Researcher: Which surface does this nanobody cover on its target, the protein component of ribonuclease P from Eubacteriales?

Target: MIMIVSLRKNNEFQRVYKKGTYKAGRYLVMYVLPNKEGINRIGIAAGKKFGNSVQRNRMKRIIREVYRVSREHMAEGYDIIFMARASVRKAKSPNNKLKAVSVPAYHEIEKEMKRLSSALGMLI

Starting nanobody: QVQLQESGGGLVQAGGSLRLSCAASGSIISIGQMTWYRQAPGKQREWVATMLSGFGNTYASSVEGRFTLSRDNAKNTVYLQMNSLKPEDTAVYYCNLKRRGVDYWGQGTQVTVSS

Co-folded model of the target and the binder:
Amino acid sequence: MIMIVSLRKNNEFQRVYKKGTYKAGRYLVMYVLPNKEGINRIGIAAGKKFGNSVQRNRMKRIIREVYRVSREHMAEGYDIIFMARASVRKAKSPNNKLKAVSVPAYHEIEKEMKRLSSALGMLI
Amino acid sequence: QVQLQESGGGLVQAGGSLRLSCAASGSIISIGQMTWYRQAPGKQREWVATMLSGFGNTYASSVEGRFTLSRDNAKNTVYLQMNSLKPEDTAVYYCNLKRRGVDYWGQGTQVTVSS
Repeated sequence: MIMIVSLRKNNEFQRVYKKGTYKAGRYLVMYVLPNKEGINRIGIAAGKKFGNSVQRNRMKRIIREVYRVSREHMAEGYDIIFMARASVRKAKSPNNKLKAVSVPAYHEIEKEMKRLSSALGMLI
Repeated sequence: QVQLQESGGGLVQAGGSLRLSCAASGSIISIGQMTWYRQAPGKQREWVATMLSGFGNTYASSVEGRFTLSRDNAKNTVYLQMNSLKPEDTAVYYCNLKRRGVDYWGQGTQVTVSS
């Protein structure tokens, strides 16, 4: 039974944004900052530029679930923020109208989180 | 497949020092994450210190400034130098190696600090 501990306070997020090391991908920016807790603490951010509240909540759930499955292969002792990047790629629809920002699929987030984690030296 | 063996525990007076060792079988210590925990009777296991990739190590606030992690990769061994010991440091100390989703644990070494 693996419990995920979350960052909760704005000052915790700001410390990671300001002092952390990060890598950006197509869908995510991943920040990491050593902590003194002995465990990972996770923040997930999806701003209004990403999409409406339904899209933002779906993205956050995907990120959280991908992390939950992946965490056993990650180093511990870090505050980690996953920031959803706004998608600028507009999908073609059957009637050739532009769509609103689409939420990436689970497997797309999974692949990218692994790549960013590896680039940050977080995979063990 | 990986075996960890702690050593170096014992009885020491308050203010004294001990160095714990955690020896791992094989050459795995450099590609996993090593952590020390401790457990006093009737208490939950408590995080003590973690070796981080790159530079730096992290320590619980109760031991920071008194305990120091180091390693000898040639001997596949991690050390916990414990200075200025206090009675509240009395516990069984465990080393842990995390690698590829598996946690490996040693049997533990008893540290007893008398007043």

Modeller: It covers two loops, the adjoining strands and the C-terminus. Numbering each chain sequentially, the binder's Trp47 lies along target residues Lys36 to Gly38, its Glu64 pairs with Lys36, and its Lys98 pairs with Glu76. All structures and outcomes here are computed, not measured.

Researcher: What does lysine in place of Gly101, in CDR3, do?

Modeller: Predicted binding is reduced. Lysine rests against the target's Glu72 and His73, but CDR3 loses its backbone hydrogen bonds to Glu72 and Ile124. Glycine's flexibility may let the loop make them.

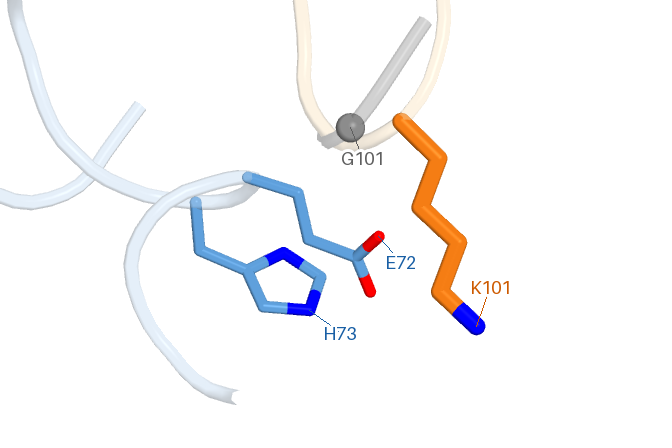
Lysine in place of Gly101 beside Glu72 and His73, with the old residue gray, the new orange and the target blue. In every panel, a dashed line is a polar contact in that particular model; only those that persist from model to model count as bonds in the text.

Researcher: And tyrosine in place of Gln33, tryptophan in place of Leu52, and serines in place of Thr58 and Arg99?

Modeller: Predicted affinity falls sharply, and the mutant cannot be placed reliably. Gln33 normally hydrogen-bonds to the target's Glu76 backbone, and Leu52 meets its Pro34 and Tyr78. Bulky rings might crowd these spots, but no substitution can be singled out.

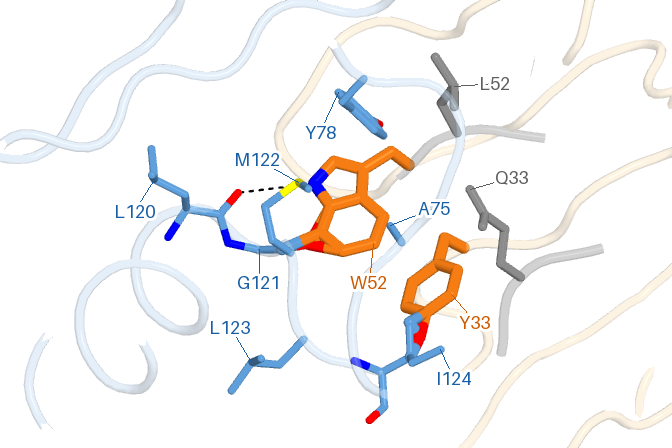
Tryptophan in place of Leu52 and tyrosine in place of Gln33, with the target's Ala75, Tyr78 and Ile124.

Researcher: What about valine in place of Ile28, tyrosine in place of Phe55, leucine in place of Arg100 and lysine in place of Asp103?

Modeller: Predicted binding is improved, making this the current lead. Unlike phenylalanine, Tyr55 in CDR2 settles against the target's Val32, Pro34 and Tyr78, and it hydrogen-bonds to the Leu120 backbone. Lys103 replaces an unengaged acid and forms a salt bridge with the target's Glu76. Leu100 keeps the backbone bond to Ile124, Gly101 loses its bond to Glu72, and Val28 stays uninvolved. Tyr55 and Lys103 plausibly explain the gain, though neither is isolated.

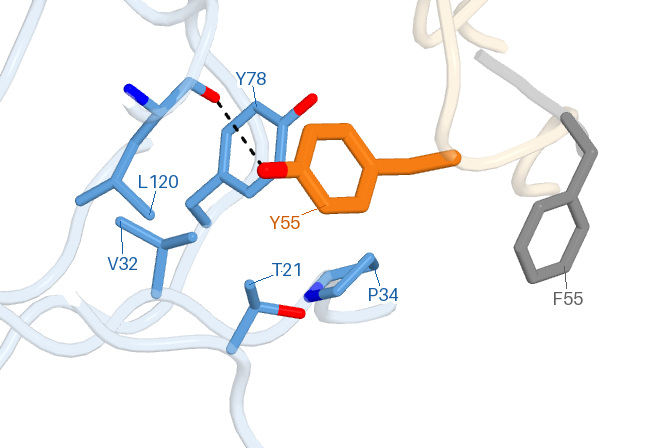
Tyrosine in place of Phe55, with the target's Val32, Pro34, Tyr78 and Leu120.

Researcher: From there, proline in place of Tyr55, serine in place of Thr58, asparagine in place of Tyr59 and arginine in place of Lys98?

Modeller: The set is predicted to be very damaging. Ser58 gains a backbone bond to the target's Asn35, but proline forfeits tyrosine's contacts. Both salt bridges to the target's Glu76 disappear, although arginine preserves the charge.

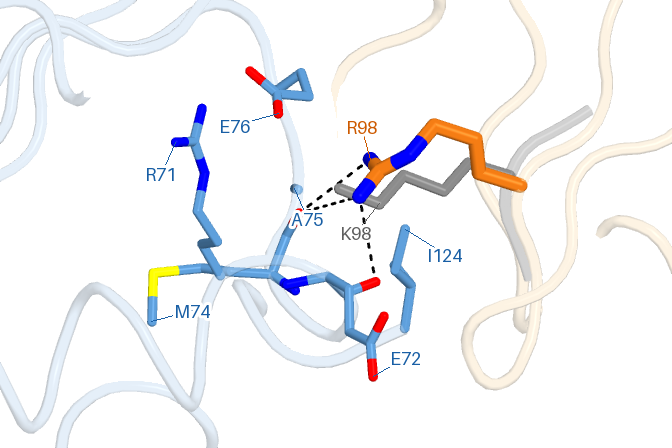
Arginine in place of Lys98, with the target's Glu72, Met74 and Glu76.

Researcher: Histidine in place of Tyr55, proline in place of Tyr59, tyrosine in place of Leu100 and alanine in place of Gly101?

Modeller: Predicted affinity falls steeply. The shorter histidine retains the target's Pro34 and Tyr78 but misses Val32 and Leu120. Tyr100 meets the target's His73 and loses the bond to Ile124.

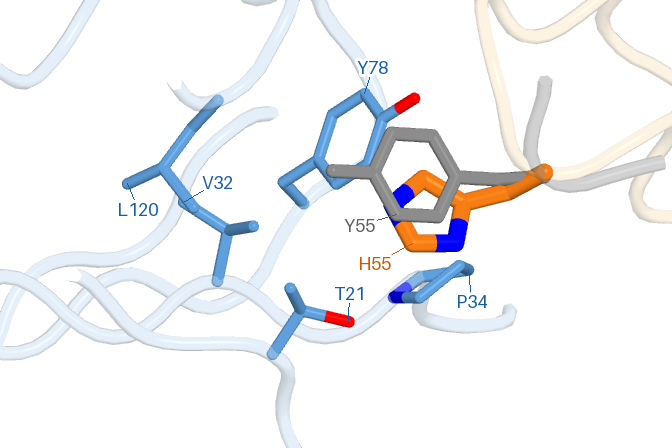
Histidine in place of Tyr55, with the target's Val32, Pro34, Tyr78 and Leu120.

Researcher: Just tyrosine in place of Arg99?

Modeller: Predicted binding is unchanged, so arginine stays. It only grazes the target's Ile124, and tyrosine finds no lasting partner, suggesting this CDR3 side chain contributes little.

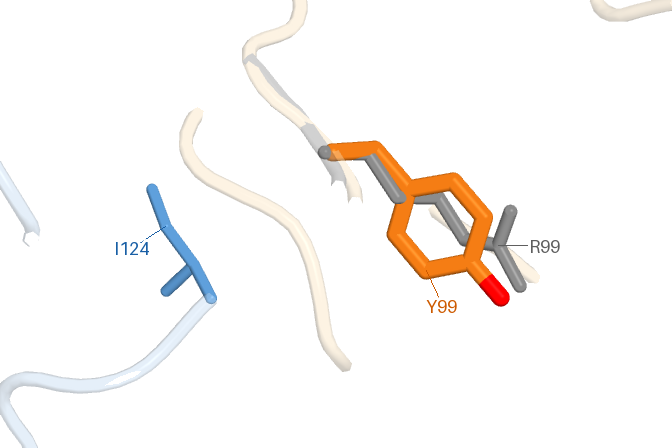
Tyrosine in place of Arg99, with the target's Ile124.

Researcher: Lysine in place of Leu52, leucine in place of Tyr55, tryptophan in place of Lys98 and asparagine in place of Arg99?

Modeller: Predicted binding is greatly reduced, with no dependable bound arrangement. Losing Tyr55's hydroxyl and Lys98's charge could matter, since each bonds to the target in the current lead.

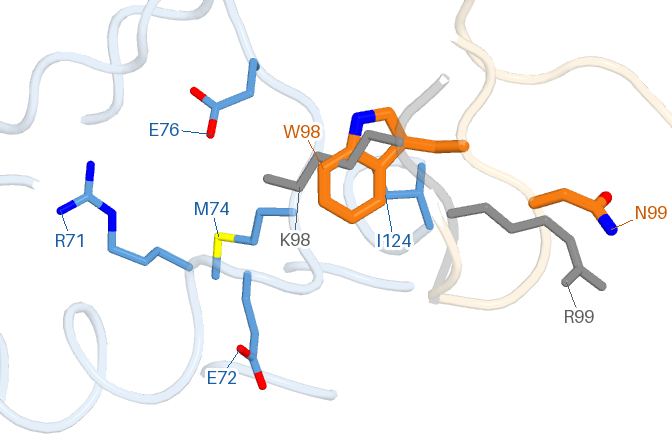
Tryptophan in place of Lys98 and asparagine in place of Arg99, with the target's Glu72, Glu76 and Ile124.

Researcher: Glycine in place of Ser30, in CDR1?

Modeller: That is predicted to be tolerated, without benefit, and serine remains. Neither residue engages the target consistently.

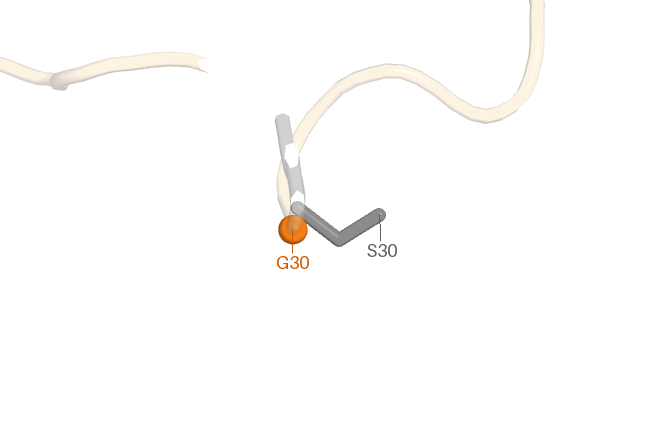
Glycine in place of Ser30, with no target residue near enough to draw.

Researcher: Phenylalanine in place of Tyr59, methionine in place of Leu100, asparagine in place of Gly101 and tyrosine in place of Lys103?

Modeller: There is a large fall in predicted affinity. Tyr103 hydrogen-bonds to the target's Glu76 but cannot replace the charge pairing. Asn101 leans on the target's Glu72, while Met100 loses the backbone bond to Ile124.

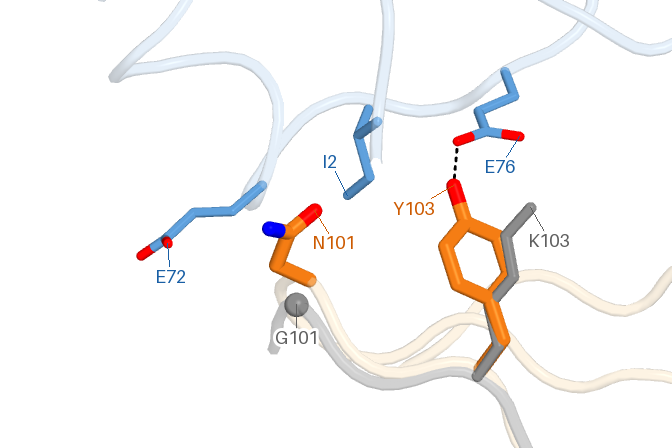
Asparagine in place of Gly101 and tyrosine in place of Lys103 near the target's Glu72 and Glu76, with the old binder overlaid on the new pose.

Researcher: Serines in place of Thr50 and Thr58, lysine in place of Tyr59 and histidine in place of Gly101?

Modeller: Predicted binding is reduced. His101 gains a hydrogen bond to the target's His73, and the other positions have at most glancing contacts before and after. These contacts do not explain the decline.

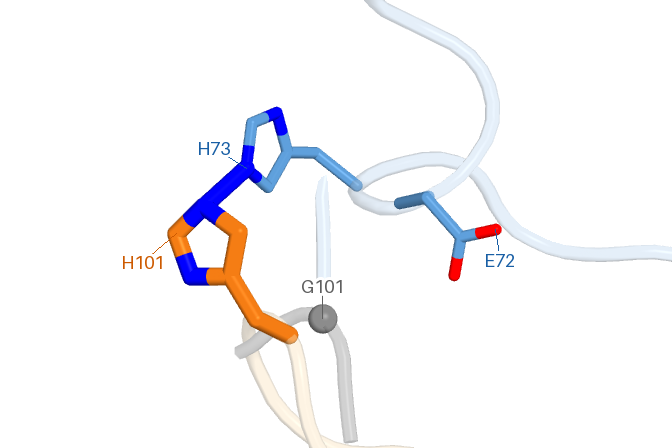
Histidine in place of Gly101, with the target's Glu72 and His73.

Researcher: Glycine alone in place of Leu52?

Modeller: Predicted affinity holds level, and leucine is kept. Its contacts with the target's Pro34 and Tyr78 vanish. Meanwhile Gln33 trades packing against the target's Glu76 for Ile124, and Tyr55 reaches its Thr21, perhaps compensating.

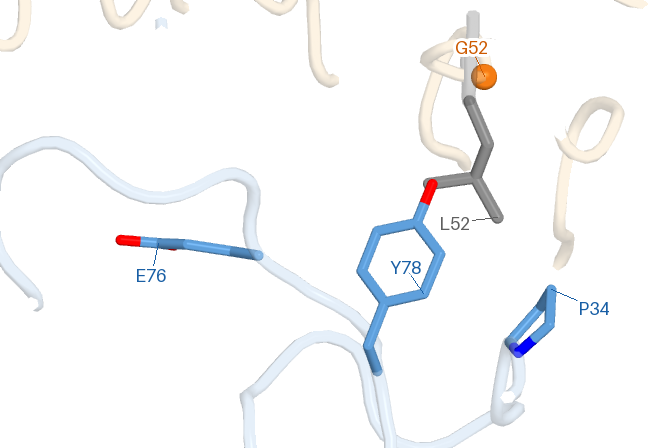
Glycine in place of Leu52, with the target's Pro34, Glu76 and Tyr78.

Researcher: Tyrosine in place of Gln33, tryptophan in place of Tyr55, glycine in place of Thr58 and asparagine in place of Lys98?

Modeller: This mutant is predicted to be severely damaging, and its position on the target is uncertain. Three hydrogen-bonding residues change together, and neutral asparagine cannot form a salt bridge with the target's Glu76.

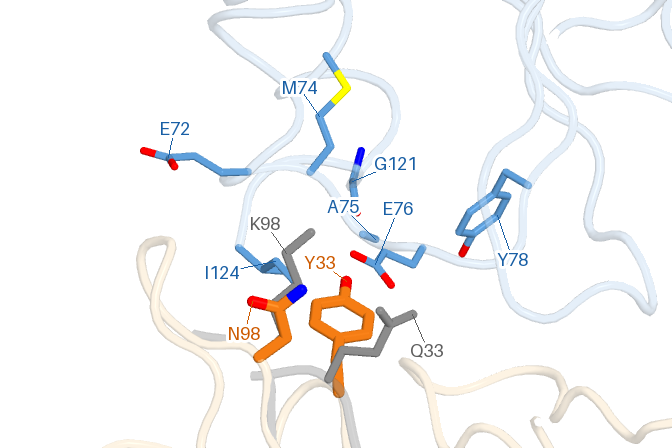
Asparagine in place of Lys98 and tyrosine in place of Gln33, overlaid on the earlier pose near the target's Met74, Ala75 and Glu76.

Researcher: Proline in place of Gly56, in CDR2?

Modeller: Predicted affinity rises, and this becomes the current lead. Glycine has no steady partner, whereas proline nestles against the target's Pro34. Tyr55 adds the target's Met122 and Gln33 its Ile124, while Leu52 leaves Pro34 and Lys98 stops packing against Glu72. Proline probably supplies nonpolar surface and stiffens the loop beside Tyr55.

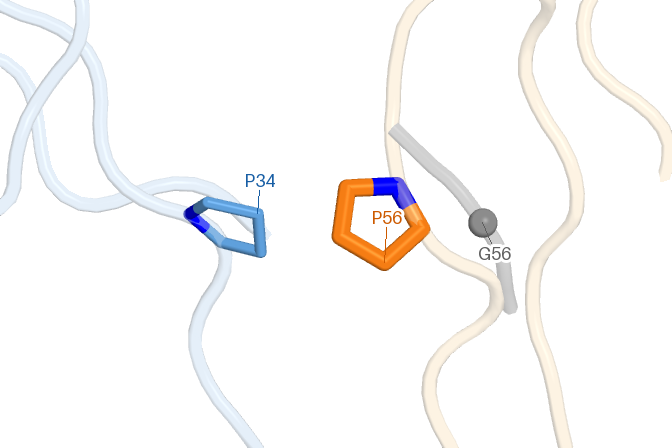
Proline in place of Gly56, with the target's Pro34.

Researcher: Then histidine in place of Thr50, phenylalanine in place of Tyr59, tyrosine in place of Lys98 and alanine in place of Gly101?

Modeller: Predicted binding is much reduced. His50 gains hydrogen bonds to the target's Gly38 and Glu76 backbones. However, Tyr98 loses the Glu76 salt bridge and Met74 bond, and Ala101 loses the backbone bond to Ile124 that Gly101 makes in the current lead.

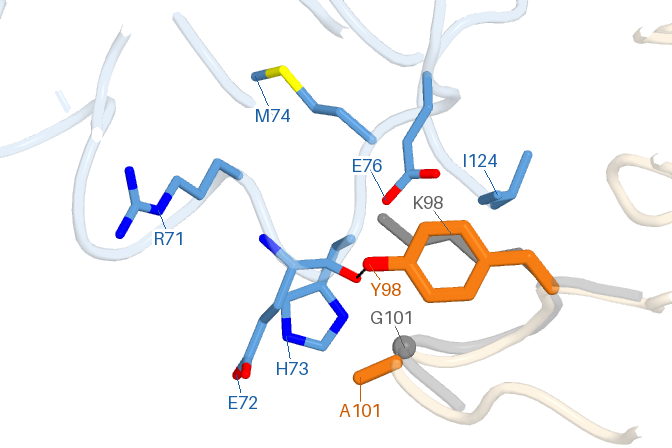
Tyrosine in place of Lys98 and alanine in place of Gly101, with the target's Glu72, Met74, Glu76 and Ile124.

Researcher: Tyrosine in place of Gln33, alanine in place of Tyr55, glutamine in place of Tyr59 and lysine in place of Gly101?

Modeller: Predicted affinity falls markedly, and no trustworthy complex emerges. Alanine is presumably too small to cover Tyr55's hydrophobic patch on the target, though the other substitutions may contribute.

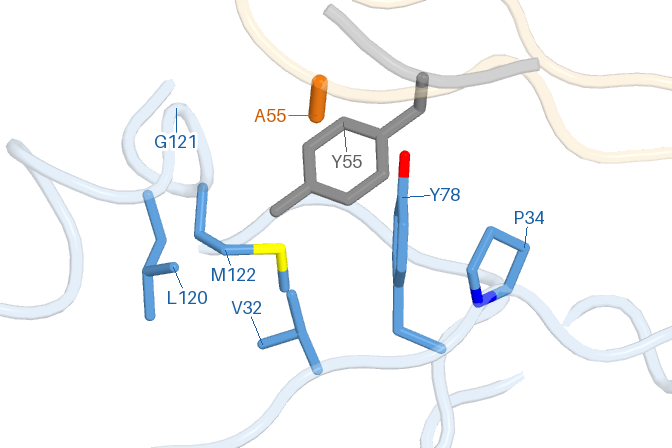
Alanine in place of Tyr55, with the target's Val32, Pro34, Tyr78 and Met122.

Researcher: Only leucine in place of Gly101?

Modeller: That is predicted to be highly damaging. Leucine touches the target's His73 but gives up the backbone bond to Ile124. As with lysine, a side chain here seems to disturb the loop's fit.

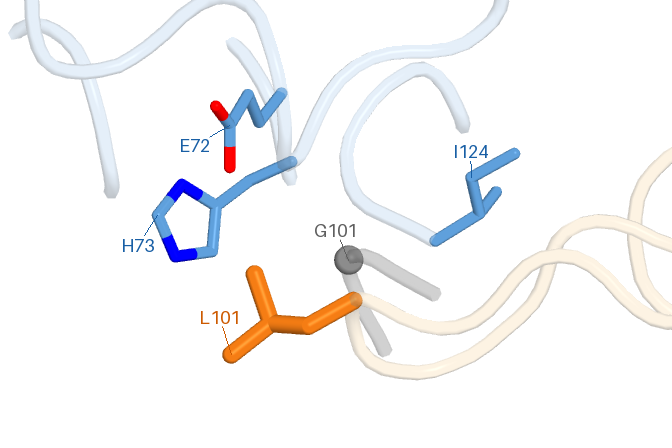
Leucine in place of Gly101, with the target's Glu72, His73 and Ile124.

Researcher: Glutamate in place of Gln33, leucine in place of Met34, valine in place of Arg99 and arginine in place of Leu100?

Modeller: Predicted binding is strongly reduced, leaving no credible placement. Where Gln33 bonds to the target's Glu76, glutamate might be repelled, but it is not isolated.

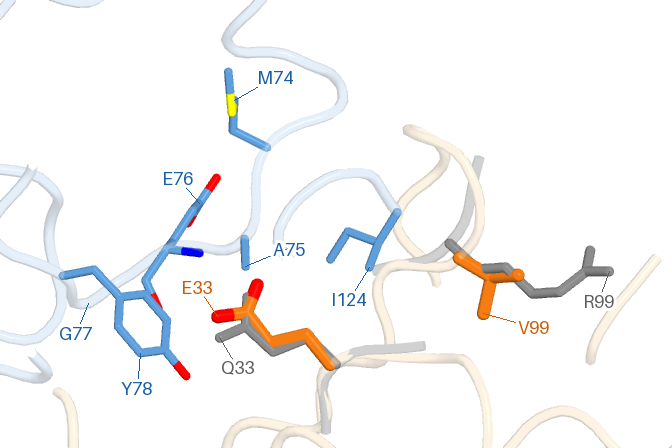
Glutamate in place of Gln33 and valine in place of Arg99, overlaid on the earlier pose near the target's Ala75, Glu76 and Ile124.

Researcher: Which design is best overall?

Modeller: The one carrying Val28, Tyr55, Pro56, Leu100 and Lys103. Its interface is confidently modelled, and predicted binding is greatly improved over the start.

Final nanobody: QVQLQESGGGLVQAGGSLRLSCAASGSVISIGQMTWYRQAPGKQREWVATMLSGYPNTYASSVEGRFTLSRDNAKNTVYLQMNSLKPEDTAVYYCNLKRLGVKYWGQGTQVTVSS

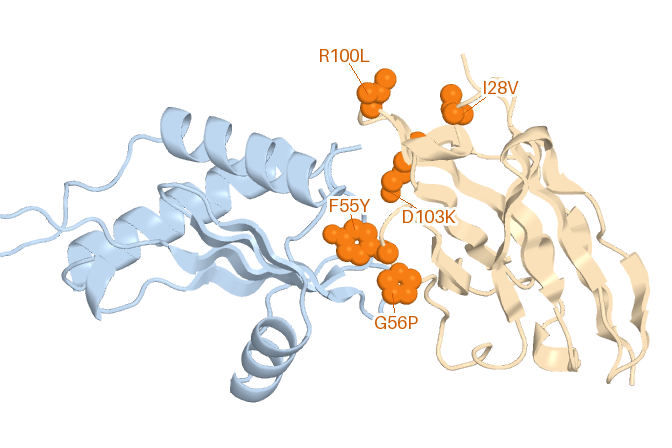
The final complex, with the target pale blue, the binder pale orange and the substituted side chains as orange spheres.

Researcher: What does this target want from a binder?

Modeller: The predictions favor tyrosine at binder position 55, covering the target's Val32, Pro34, Tyr78 and Met122 and bonding to Leu120, with proline at 56. They favor lysines at 98 and 103 and neutral Gln33 around the target's Glu76, and glycine at 101, in a loop whose backbone bonds to Ile124. Framework residues Trp47 and Glu64 hold the target's Lys36 loop but are never varied. Binder positions 30, 52 and 99 each tolerate a substitution.

The clearest thing to avoid is a side chain at 101. Replacing Gln33, Tyr55 or either lysine also looks unfavorable, though that evidence comes only from combined substitutions.